# Questions at the NifU Interface: An Antibody Fv, One Change at a Time

The target is nitrogen fixation protein NifU, possibly a single domain of it.

Target sequence: MDMYAETILEHYRHPHNHGKLAGNVEHRESNPLCGDVITIYLMIENNKVKDVKFVGKGCAISQAATSLLTDEIKGKSLDEIKNLDKQFALELLGVEISAARMKCALLGIKALKLTVYDYLTRQDKTLKEKEFEVEDA

The starting design is an antibody Fv made of VH and VL, with residues numbered sequentially along each chain: VH: QVQLQQSGAEVMKPGASVKISCKGTGYDGDNYKIEWVKQRPGHGLERIGEIKLKNGETNYNEKFRGKATFTADKSSKTAYMQLSSLTSEDSAVYYCARLHLVKYALAYWGQGTSVTVSS VL: DVLMTQTPLSLPVSLGDQASISCRSSQSLLSDNGNNYLEWYLQKPGQSPKLLIYKASRRQSGVPDRFSGSGSGTDFTLKISRVEAEDLGVYYCFQTGSTPYTFGGGTKLEIK

This is the structural model for those sequences.
């Protein structure tokens, strides 16, 4: 088993940052095709992610991708998170993702960016959700 | 998988200019940075600077400002470095390297391009 | 700019020995996410540098487990538990915690 596949299985079996967080914003997202679900919890302070947790259920790809994602985003500014894209998510996983699995792979980053969108719209009601979309998500 | 292929060795006269290419294969997109590194014979590695392929934004070590100029063609995934007003101090091997977006480390290196400036 | 200081400059060893190389940065490489953005590279004669360790302690794919990285903040160590002939060359630390990214001066691992 190559190192990327071992990493995915480890994060699926023992997800990092798993659980609820008494933060200041949360967002739930689902993939209607397979029923995968992810909820992101953030503590945002000074326009940066101070802490992150997630809960969810679904396939190994969606859960592992989210676990890997949460390891990388603590300390990032909200602008940095807004600019994360499909390429970042795919490099996070490190394996080729089929078209059939693409929505699973991108569910976590989609949920994360929409969590940041939900937070920012508390202060600026003119923000557009499209500014936070992820290609193929 | 990810590979960086650099242009071949160059033998140059003092005062000339040279342009080195670094072509990337084995990855999608343009949201990454190419680092350029100099190594003179018998010396250590020295970072010259970087170019972001997506928007052409550059960052130079001040020592090389005016000496090195970076450009990129994102459609061909090729970065270029031009060295101007060559002197014997520019005789070196020049590497390109790509930063892994998640590991945040130079995981991919070109093979190096030797530049020799002879008087 | 972050100054990276490696010691020793040259490290003579016998095959099978443990080797230890130090890298110190002029400012902390520890990020808010708990990662230290410090890497180790090996350059063998006539070759491009090769990534060994990233984020201070994580081994790159294909790197033998006799290589280990440790440290946090400003002080970092690369250890080789049993030096083999293919481990000989020059080791560089490199920081990606603050722009501009900077290399250490290198440590030559060589046979006694």
């Amino acid at each position: 088993m190559d190192m990327y596949a071992e990493t995915i299985l480890e994060h699926y079996r023992h997800p990092h940052n798993h659980g609820k967080l008494a933060g200041n914003v949360e967002h739930r997202e689902s993939n209607p095709l397979c029923g995968d679900v992810i909820t992101i919890y953030l503590m945002i302070e000074n326009n940066k992610v101070k802490d992150v947790k997630f809960v969810g259920k679904g396939c190994a790809i969606s859960q592992a991708a989210t676990s890997l994602l949460t390891d990388e985003i603590k300390g990032k500014s909200l602008d940095e998170i807004k600019n994360l894209d499909k390429q970042f998510a795919l490099e996070l996983l490190g394996v080729e993702i089929s078209a059939a699995r693409m929505k699973c792979a991108l569910l976590g980053i989609k949920a994360l960016k929409l969590t940041v969108y939900d937070y920012l719209t508390r202060q600026d009601k003119t923000l557009k959700e499209k500014e936070f979309e992820v290609e193929d998500a | 998988q990810v590979q960086l292929q650099q242009s071949g060795a160059e033998v140059m006269k003092p005062g000339a200019s040279v342009k080195i290419s670094c072509k990337g294969t084995g990855y999608d997109g343009d949201n990454y940075k190419i680092e350029w590194v100099k190594q003179r014979p018998g010396h250590g590695l020295e970072r010259i600077g970087e170019i972001k392929l997506k928007n052409g934004e550059t960052n130079y070590n001040e020592k090389f400002r005016g000496k090195a100029t970076f450009t990129a063609d994102k459609s061909s995934k090729t970065a270029y470095m031009q060295l101007s007003s060559l002197t014997s101090e520019d005789s070196a091997v020049y590497y390109c390297a790509r930063l892994h977006l998640v590991k945040y480390a130079l995981a991919y290196w070109g093979q190096g391009t030797s530049v020799t400036v002879s008087s | 700019d972050v100054l990276m200081t490696q010691t020793p400059l040259s490290l003579p060893v016998s095959l099978g020995d443990q080797a230890s190389i130090s890298c110190r940065s002029s400012q902390s490489l520890l990020s808010d996410n708990g990662n230290n953005y410090l890497e180790w590279y090996l350059q063998k004669p006539g070759q491009s540098p090769k990534l060994l360790i990233y984020k201070a302690s994580r081994r790159q794919s294909g790197v033998p487990d006799r290589f280990s990285g440790s440290g946090s903040g400003t002080d970092f160590t690369l250890k080789i538990s049993r030096v083999e002939a293919e481990d000989l060359g020059v080791y560089y630390c490199f920081q990606t915690g603050s722009t501009p990214y900077t290399f250490g001066g290198g440590t030559k691992l060589e046979i006694k």

Every structure and every effect on binding described here is computed from models, not measured, and should be read as a prediction.

## CDR-H1, beside Gln87 and Asp85

What happens when VH Gly29, a CDR-H1 residue lying close to the target's Gln87, becomes tyrosine (G29Y)?

The mutant is predicted to bind more weakly, so the starting design remains the baseline. Gly29 has only a light contact with Gln87, and the model finds no reliable position for Tyr29 against the target. A likely reason is size: glycine has no side chain, while tyrosine brings a large aromatic ring into a spot that had been filled by almost nothing.

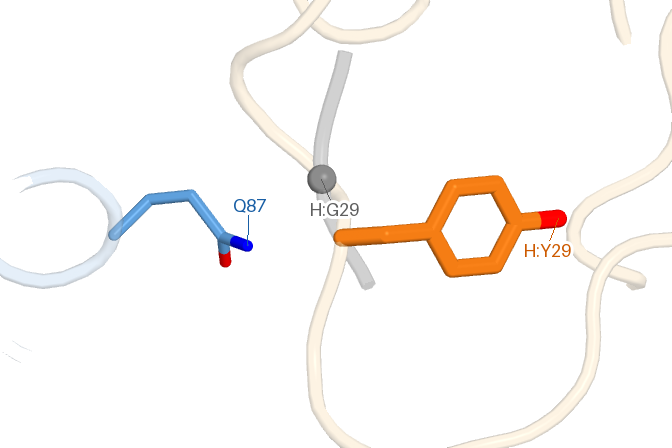
Close-up of VH G29Y near target Gln87, with the old side chain in gray, the new one in orange and the target in blue. In every panel, a dashed line is a polar contact in that particular model; the discussion ignores those that don't recur across predictions.

What if two acidic residues in the same loop are exchanged together, VH D28S + D30G?

This mutant is predicted to bind more tightly, and it becomes the baseline. Asp28 and Asp30 each touch Gln87 only lightly. Ser28 keeps that light touch, while Gly30 makes no lasting contact. Since no contact is gained, the benefit may come from removing negative charge near a surface that includes the acidic residues Asp85 and Glu91. The two replacements arrive together, so neither can be credited alone.

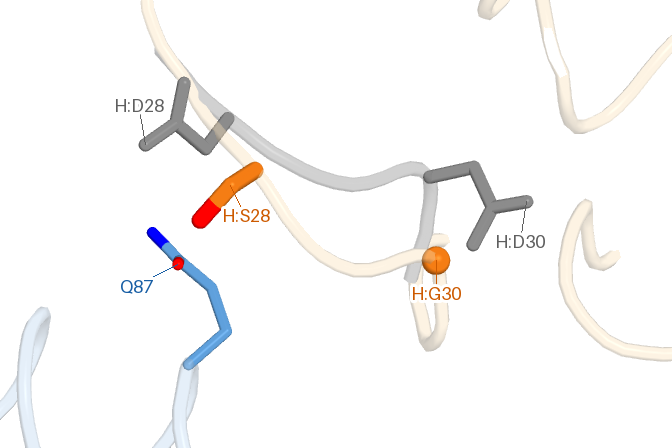
Close-up of VH D28S + D30G, with target Gln87 drawn.

How does the baseline respond to one replacement in each chain, VH N31D + VL D32S?

The mutant is expected to be a much weaker binder, and the baseline stays. VH Asn31 sits lightly against the target's Asp85, while VL Asp32, in CDR-L1, forms a salt bridge with the target's Lys48. Neither new residue is placed reliably. The chemistry looks unfavorable on both sides: Asp31 would bring a negative charge near Asp85, and Ser32 has no charge to offer Lys48. How much each contributes cannot be separated.

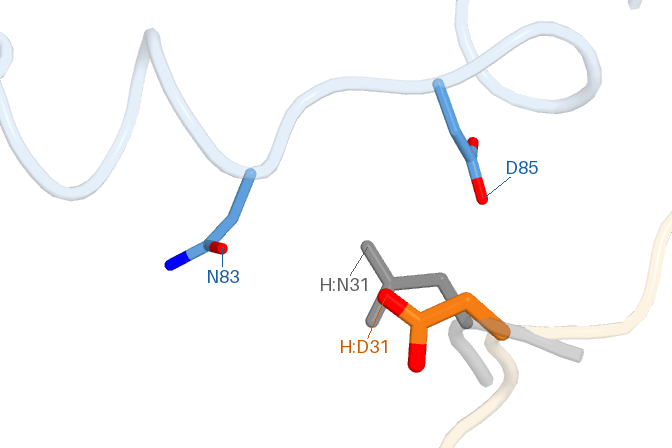
Close-up of VH N31D, laid onto the earlier design's pose, with target Asn83 and Asp85 drawn.

Would a positive charge at the same VH position behave differently, in S28A + N31K?

Binding is predicted to be impaired here too, though by less, and the baseline is unchanged. Ser28 rests lightly on Gln87 and Asn31 on Asp85; the model settles on no dependable position for Ala28 or Lys31. Lysine near Asp85 might look attractive on charge alone, so the contacts do not explain the result. Nor do they show whether the loss of the serine hydroxyl matters.

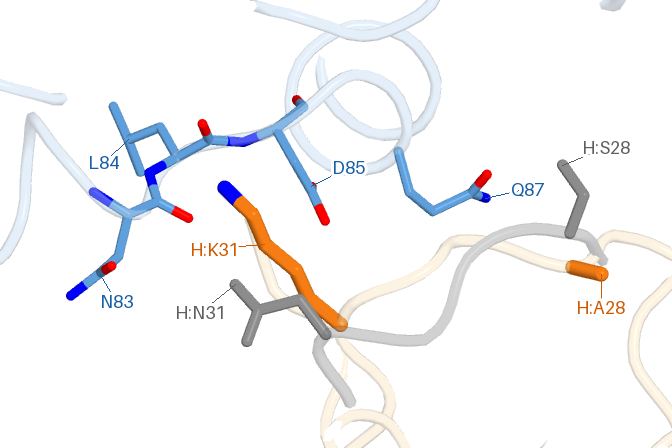
Close-up of VH S28A + N31K, laid onto the earlier design's pose, with target Asn83, Leu84, Asp85 and Gln87 drawn.

## CDR-H3, along the helix with Glu91

What follows from replacing two neighbors in CDR-H3, VH H100N + L101V?

The pair is predicted to improve binding, and both replacements carry forward into the baseline. His100 lies against the target's Glu91, and Asn100 does the same. Leu101 nestles against Gln87, Phe88 and Glu91, with a hydrogen bond from its backbone to Glu91. Val101 keeps the side-chain contacts but loses that hydrogen bond. The listed contacts therefore do not account for the gain, and the pair does not reveal which replacement produces it.

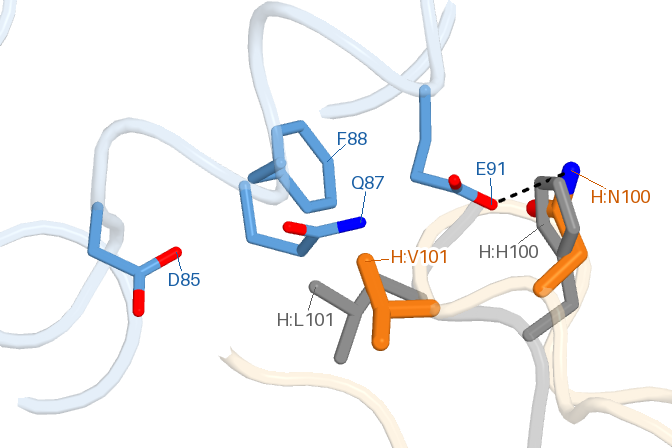
Close-up of VH L101V + H100N, with target Asp85, Gln87, Phe88 and Glu91 drawn.

Can the loop take a different basic residue and a larger aromatic one, VH R98K + V102Y?

The mutant is predicted to bind far more weakly, leaving the baseline as it was. Arg98 forms a salt bridge with Glu91, and Val102 is in close contact with Glu72, Phe88, Glu91 and Leu92. No trustworthy position emerges for either Lys98 or Tyr102. Lysine retains the positive charge, so the bulk of tyrosine where a small valine had fitted is a plausible cause, but the pairing leaves this open.

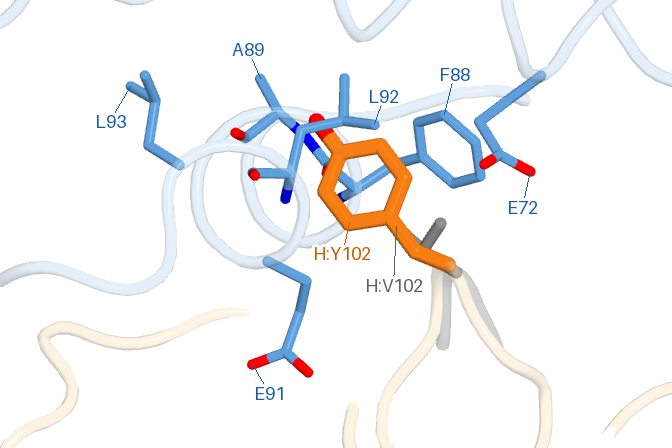
Close-up of VH V102Y, laid onto the earlier design's pose, with target Glu72, Phe88, Ala89, Glu91, Leu92 and Leu93 drawn.

## CDR-L1, facing Glu80

What does VL Asn33, which hydrogen-bonds to the target's Glu80, contribute when it is swapped for methionine (N33M)?

Binding is predicted to be greatly impaired, and the baseline stands. The model gives Met33 no dependable placement. Methionine's side chain is largely nonpolar and is a poor substitute for asparagine as a hydrogen-bonding partner to a charged glutamate, which probably explains much of the loss.

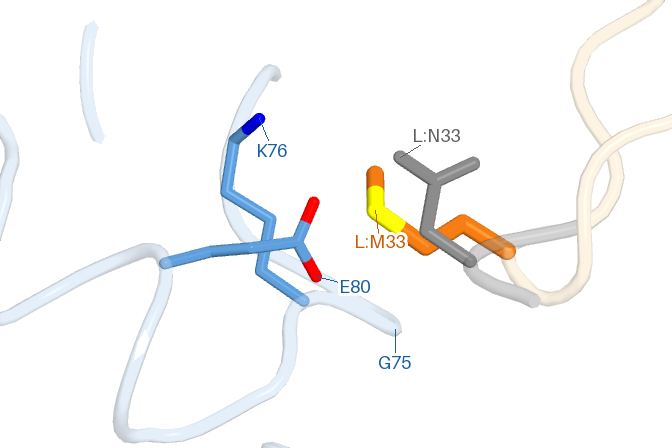
Close-up of VL N33M, with target Gly75, Lys76 and Glu80 drawn.

Does arginine, with a charge opposite to that of Glu80, suit the same position (VL N33R)?

It is expected to make a much weaker binder, so Asn33 stays in the baseline. Arg33 has no reliable position against the target either. Opposite charge is evidently not sufficient in the model. Arginine is considerably longer than asparagine, and its size may be what this position cannot absorb.

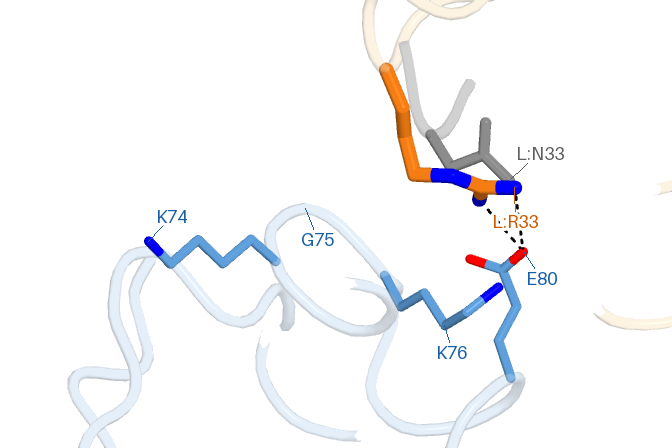
Close-up of VL N33R, with target Lys74, Gly75, Lys76 and Glu80 drawn.

## CDR-L2 by Met3 and Thr7, and CDR-H3 by Glu91

What does a longer, charged side chain do at VL Ser61, a CDR-L2 residue at the edge of the target's Met3 (S61K)?

The mutant is predicted to bind more tightly and becomes the baseline. Ser61 makes only slight contact with Met3. Lys61 lies firmly against Met3 and adds a hydrogen bond to Thr7. The model also shows a new hydrogen bond from the backbone of VH Asn31 to Gln87. The likely reason is reach: lysine's long chain can cover Met3 while its polar end meets Thr7. As the only replacement, S61K can take the credit for this predicted gain.

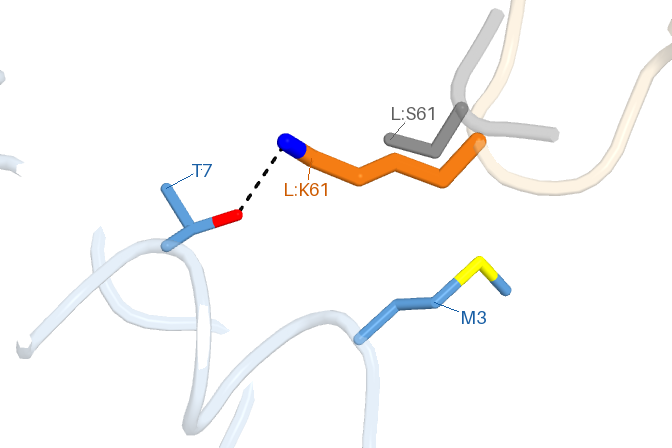
Close-up of VL S61K, with target Met3 and Thr7 drawn.

How much rests on two adjacent CDR-H3 residues, tested with VH R98S + L99N?

This mutant is predicted to bind far more weakly, and the baseline is kept. Arg98 holds its salt bridge with Glu91, while Leu99 only grazes that same glutamate. Neither Ser98 nor Asn99 is reliably positioned. Serine has no charge with which to replace the salt bridge, the most plausible source of the loss, although the part played by L99N remains unknown.

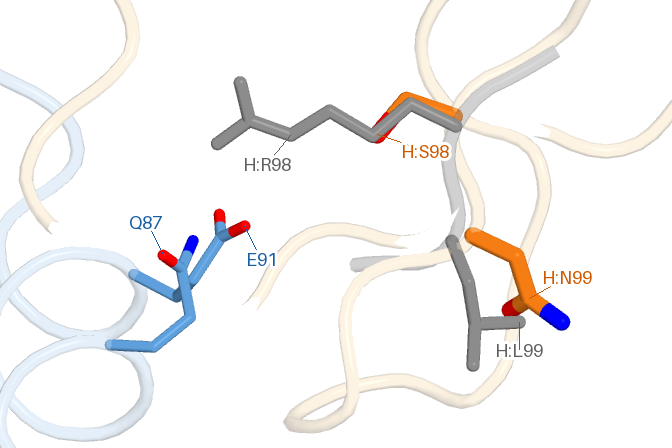
Close-up of VH R98S + L99N, laid onto the earlier design's pose, with target Gln87 and Glu91 drawn.

## CDR-L1 away from the contacts, and CDR-H3 at Tyr108

Does VL Ser31, a CDR-L1 residue with no lasting contact to the target, matter if it becomes alanine (S31A)?

Yes, in the prediction: binding is impaired, and the baseline keeps its serine. Ala31 has no lasting contact with the target either, so the interface offers no explanation. The replacement removes a hydroxyl, but nothing in the contacts shows what that group was doing.

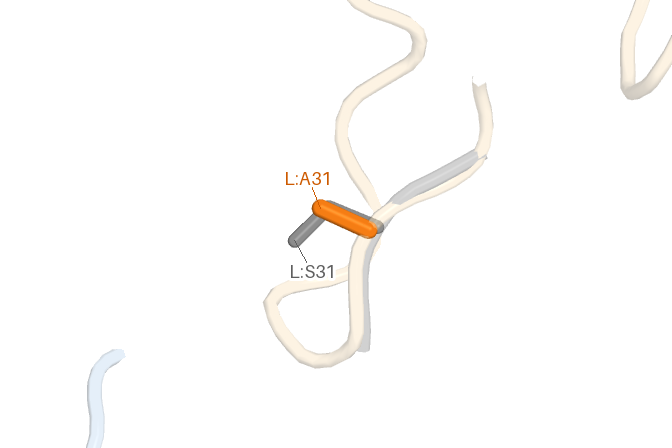
Close-up of VL S31A, where no target residue is close enough to be drawn.

What happens when VH Tyr108, a CDR-H3 residue hydrogen-bonded to Glu91, is replaced by histidine (Y108H)?

A much weaker binder is expected, and the baseline does not change. His108 has no lasting contact with the target. VH Tyr27 also loses its contacts with Leu90, Glu91 and Gly94. In exchange, the side chain of VH Ser28 hydrogen-bonds to the backbone of Ile97, and VH Lys54 forms a salt bridge with Glu135. These gains do not rescue the prediction, and the lost link between Tyr108 and Glu91 is a reasonable suspect.

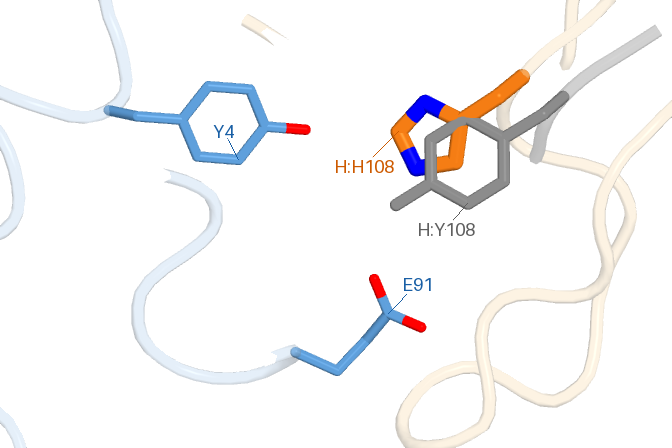
Close-up of VH Y108H, with target Tyr4 and Glu91 drawn.

## CDR-H1 and CDR-L1 together, then Gly29

What if an acidic residue returns to CDR-H1 while VL Ser31 is changed as well, VH G30D + VL S31A?

Binding is predicted to be about the same, so the baseline is retained. Asp30 keeps the backbone hydrogen bond to Gln87 that Gly30 makes, and VL position 31 still has no lasting contact. Elsewhere, Tyr27 loses the same contacts as in the Y108H mutant, Ser28 and Lys54 gain the same new ones, and VH Asn31 settles against Gln87. That shift therefore need not be costly in itself. Acidity at position 30 also appears tolerable here, though the paired replacement could be masking an effect.

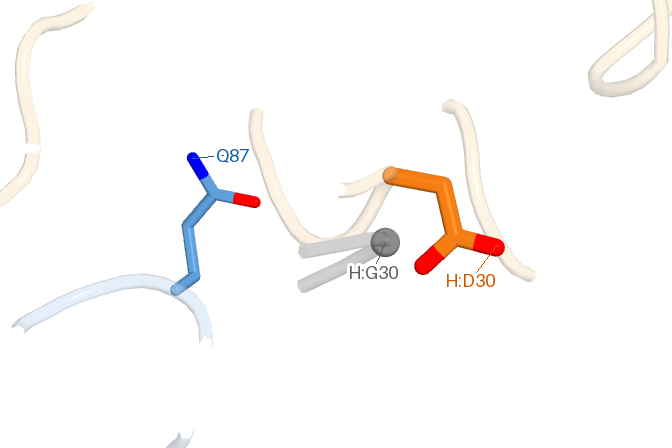
Close-up of VH G30D, with target Gln87 drawn.

Can VH Gly29, whose backbone now hydrogen-bonds to Gln87, give way to leucine (G29L)?

The mutant is predicted to bind far more weakly, and the baseline holds. Leu29 makes no lasting contact with the target. Also lost are the backbone hydrogen bond from Gly30 to Gln87, the contact between VH Tyr32 and Gln87, and the hydrogen bond from VH Asn100 to Glu91. Leucine is bulky where glycine is minimal, and, as with tyrosine, that added size probably disturbs the loop's fit.

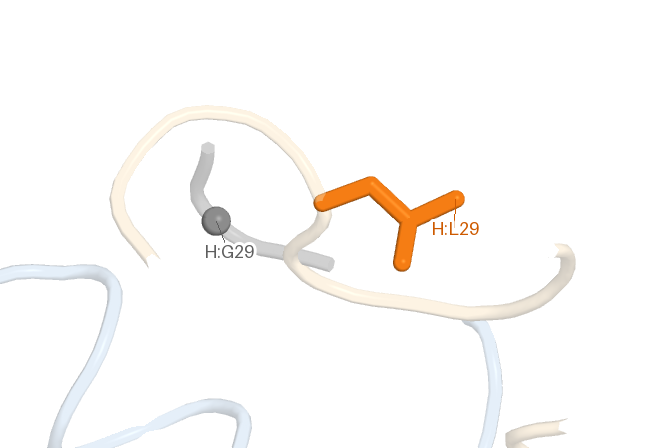
Close-up of VH G29L, with the old binder laid onto the new pose and no target residue close enough to be drawn.

The best design overall combines VH D28S + D30G + H100N + L101V with VL S61K, and is predicted to bind far more tightly than the starting design: VH: QVQLQQSGAEVMKPGASVKISCKGTGYSGGNYKIEWVKQRPGHGLERIGEIKLKNGETNYNEKFRGKATFTADKSSKTAYMQLSSLTSEDSAVYYCARLNVVKYALAYWGQGTSVTVSS VL: DVLMTQTPLSLPVSLGDQASISCRSSQSLLSDNGNNYLEWYLQKPGQSPKLLIYKASRRQKGVPDRFSGSGSGTDFTLKISRVEAEDLGVYYCFQTGSTPYTFGGGTKLEIK

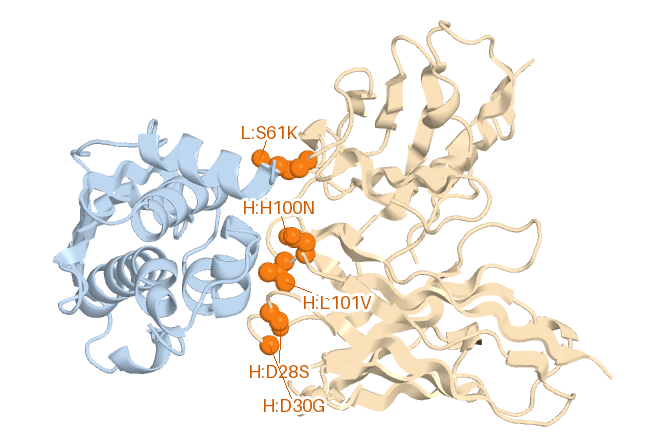
The whole final complex, with the target in pale blue, the binder in pale orange and the side chains that differ from the start as orange spheres.

## What this target wants from a binder

The predictions favor a CDR-H1 that stays compact around Gln87. Glycine suits VH position 29, where both tyrosine and leucine are expected to weaken binding. Position 30 seems to accept glycine or aspartate. Asparagine is the safer choice at 31, since aspartate and lysine both accompany weaker predictions, though always alongside another replacement. Tyr27 adds broad contact with the stretch from Leu90 to Glu96.

In CDR-H3, Glu91 is the center of attention. The predictions favor arginine at 98 and tyrosine at 108 to engage it, with asparagine at 100 beside them. Small nonpolar side chains at 101 and 102 fit around Phe88. Losing the charge at 98 or adding bulk at 102 looks risky, though both were seen only in pairs.

On VL, the predictions favor asparagine at 33 for Glu80, and neither a nonpolar side chain nor a long basic one. A lysine at 61 reaches Met3 and Thr7. Asp32 near Lys48 is worth keeping, as are Lys55 and Arg58, which form salt bridges with Glu72 but were never varied. Ser31 also deserves caution, even though its role is unexplained.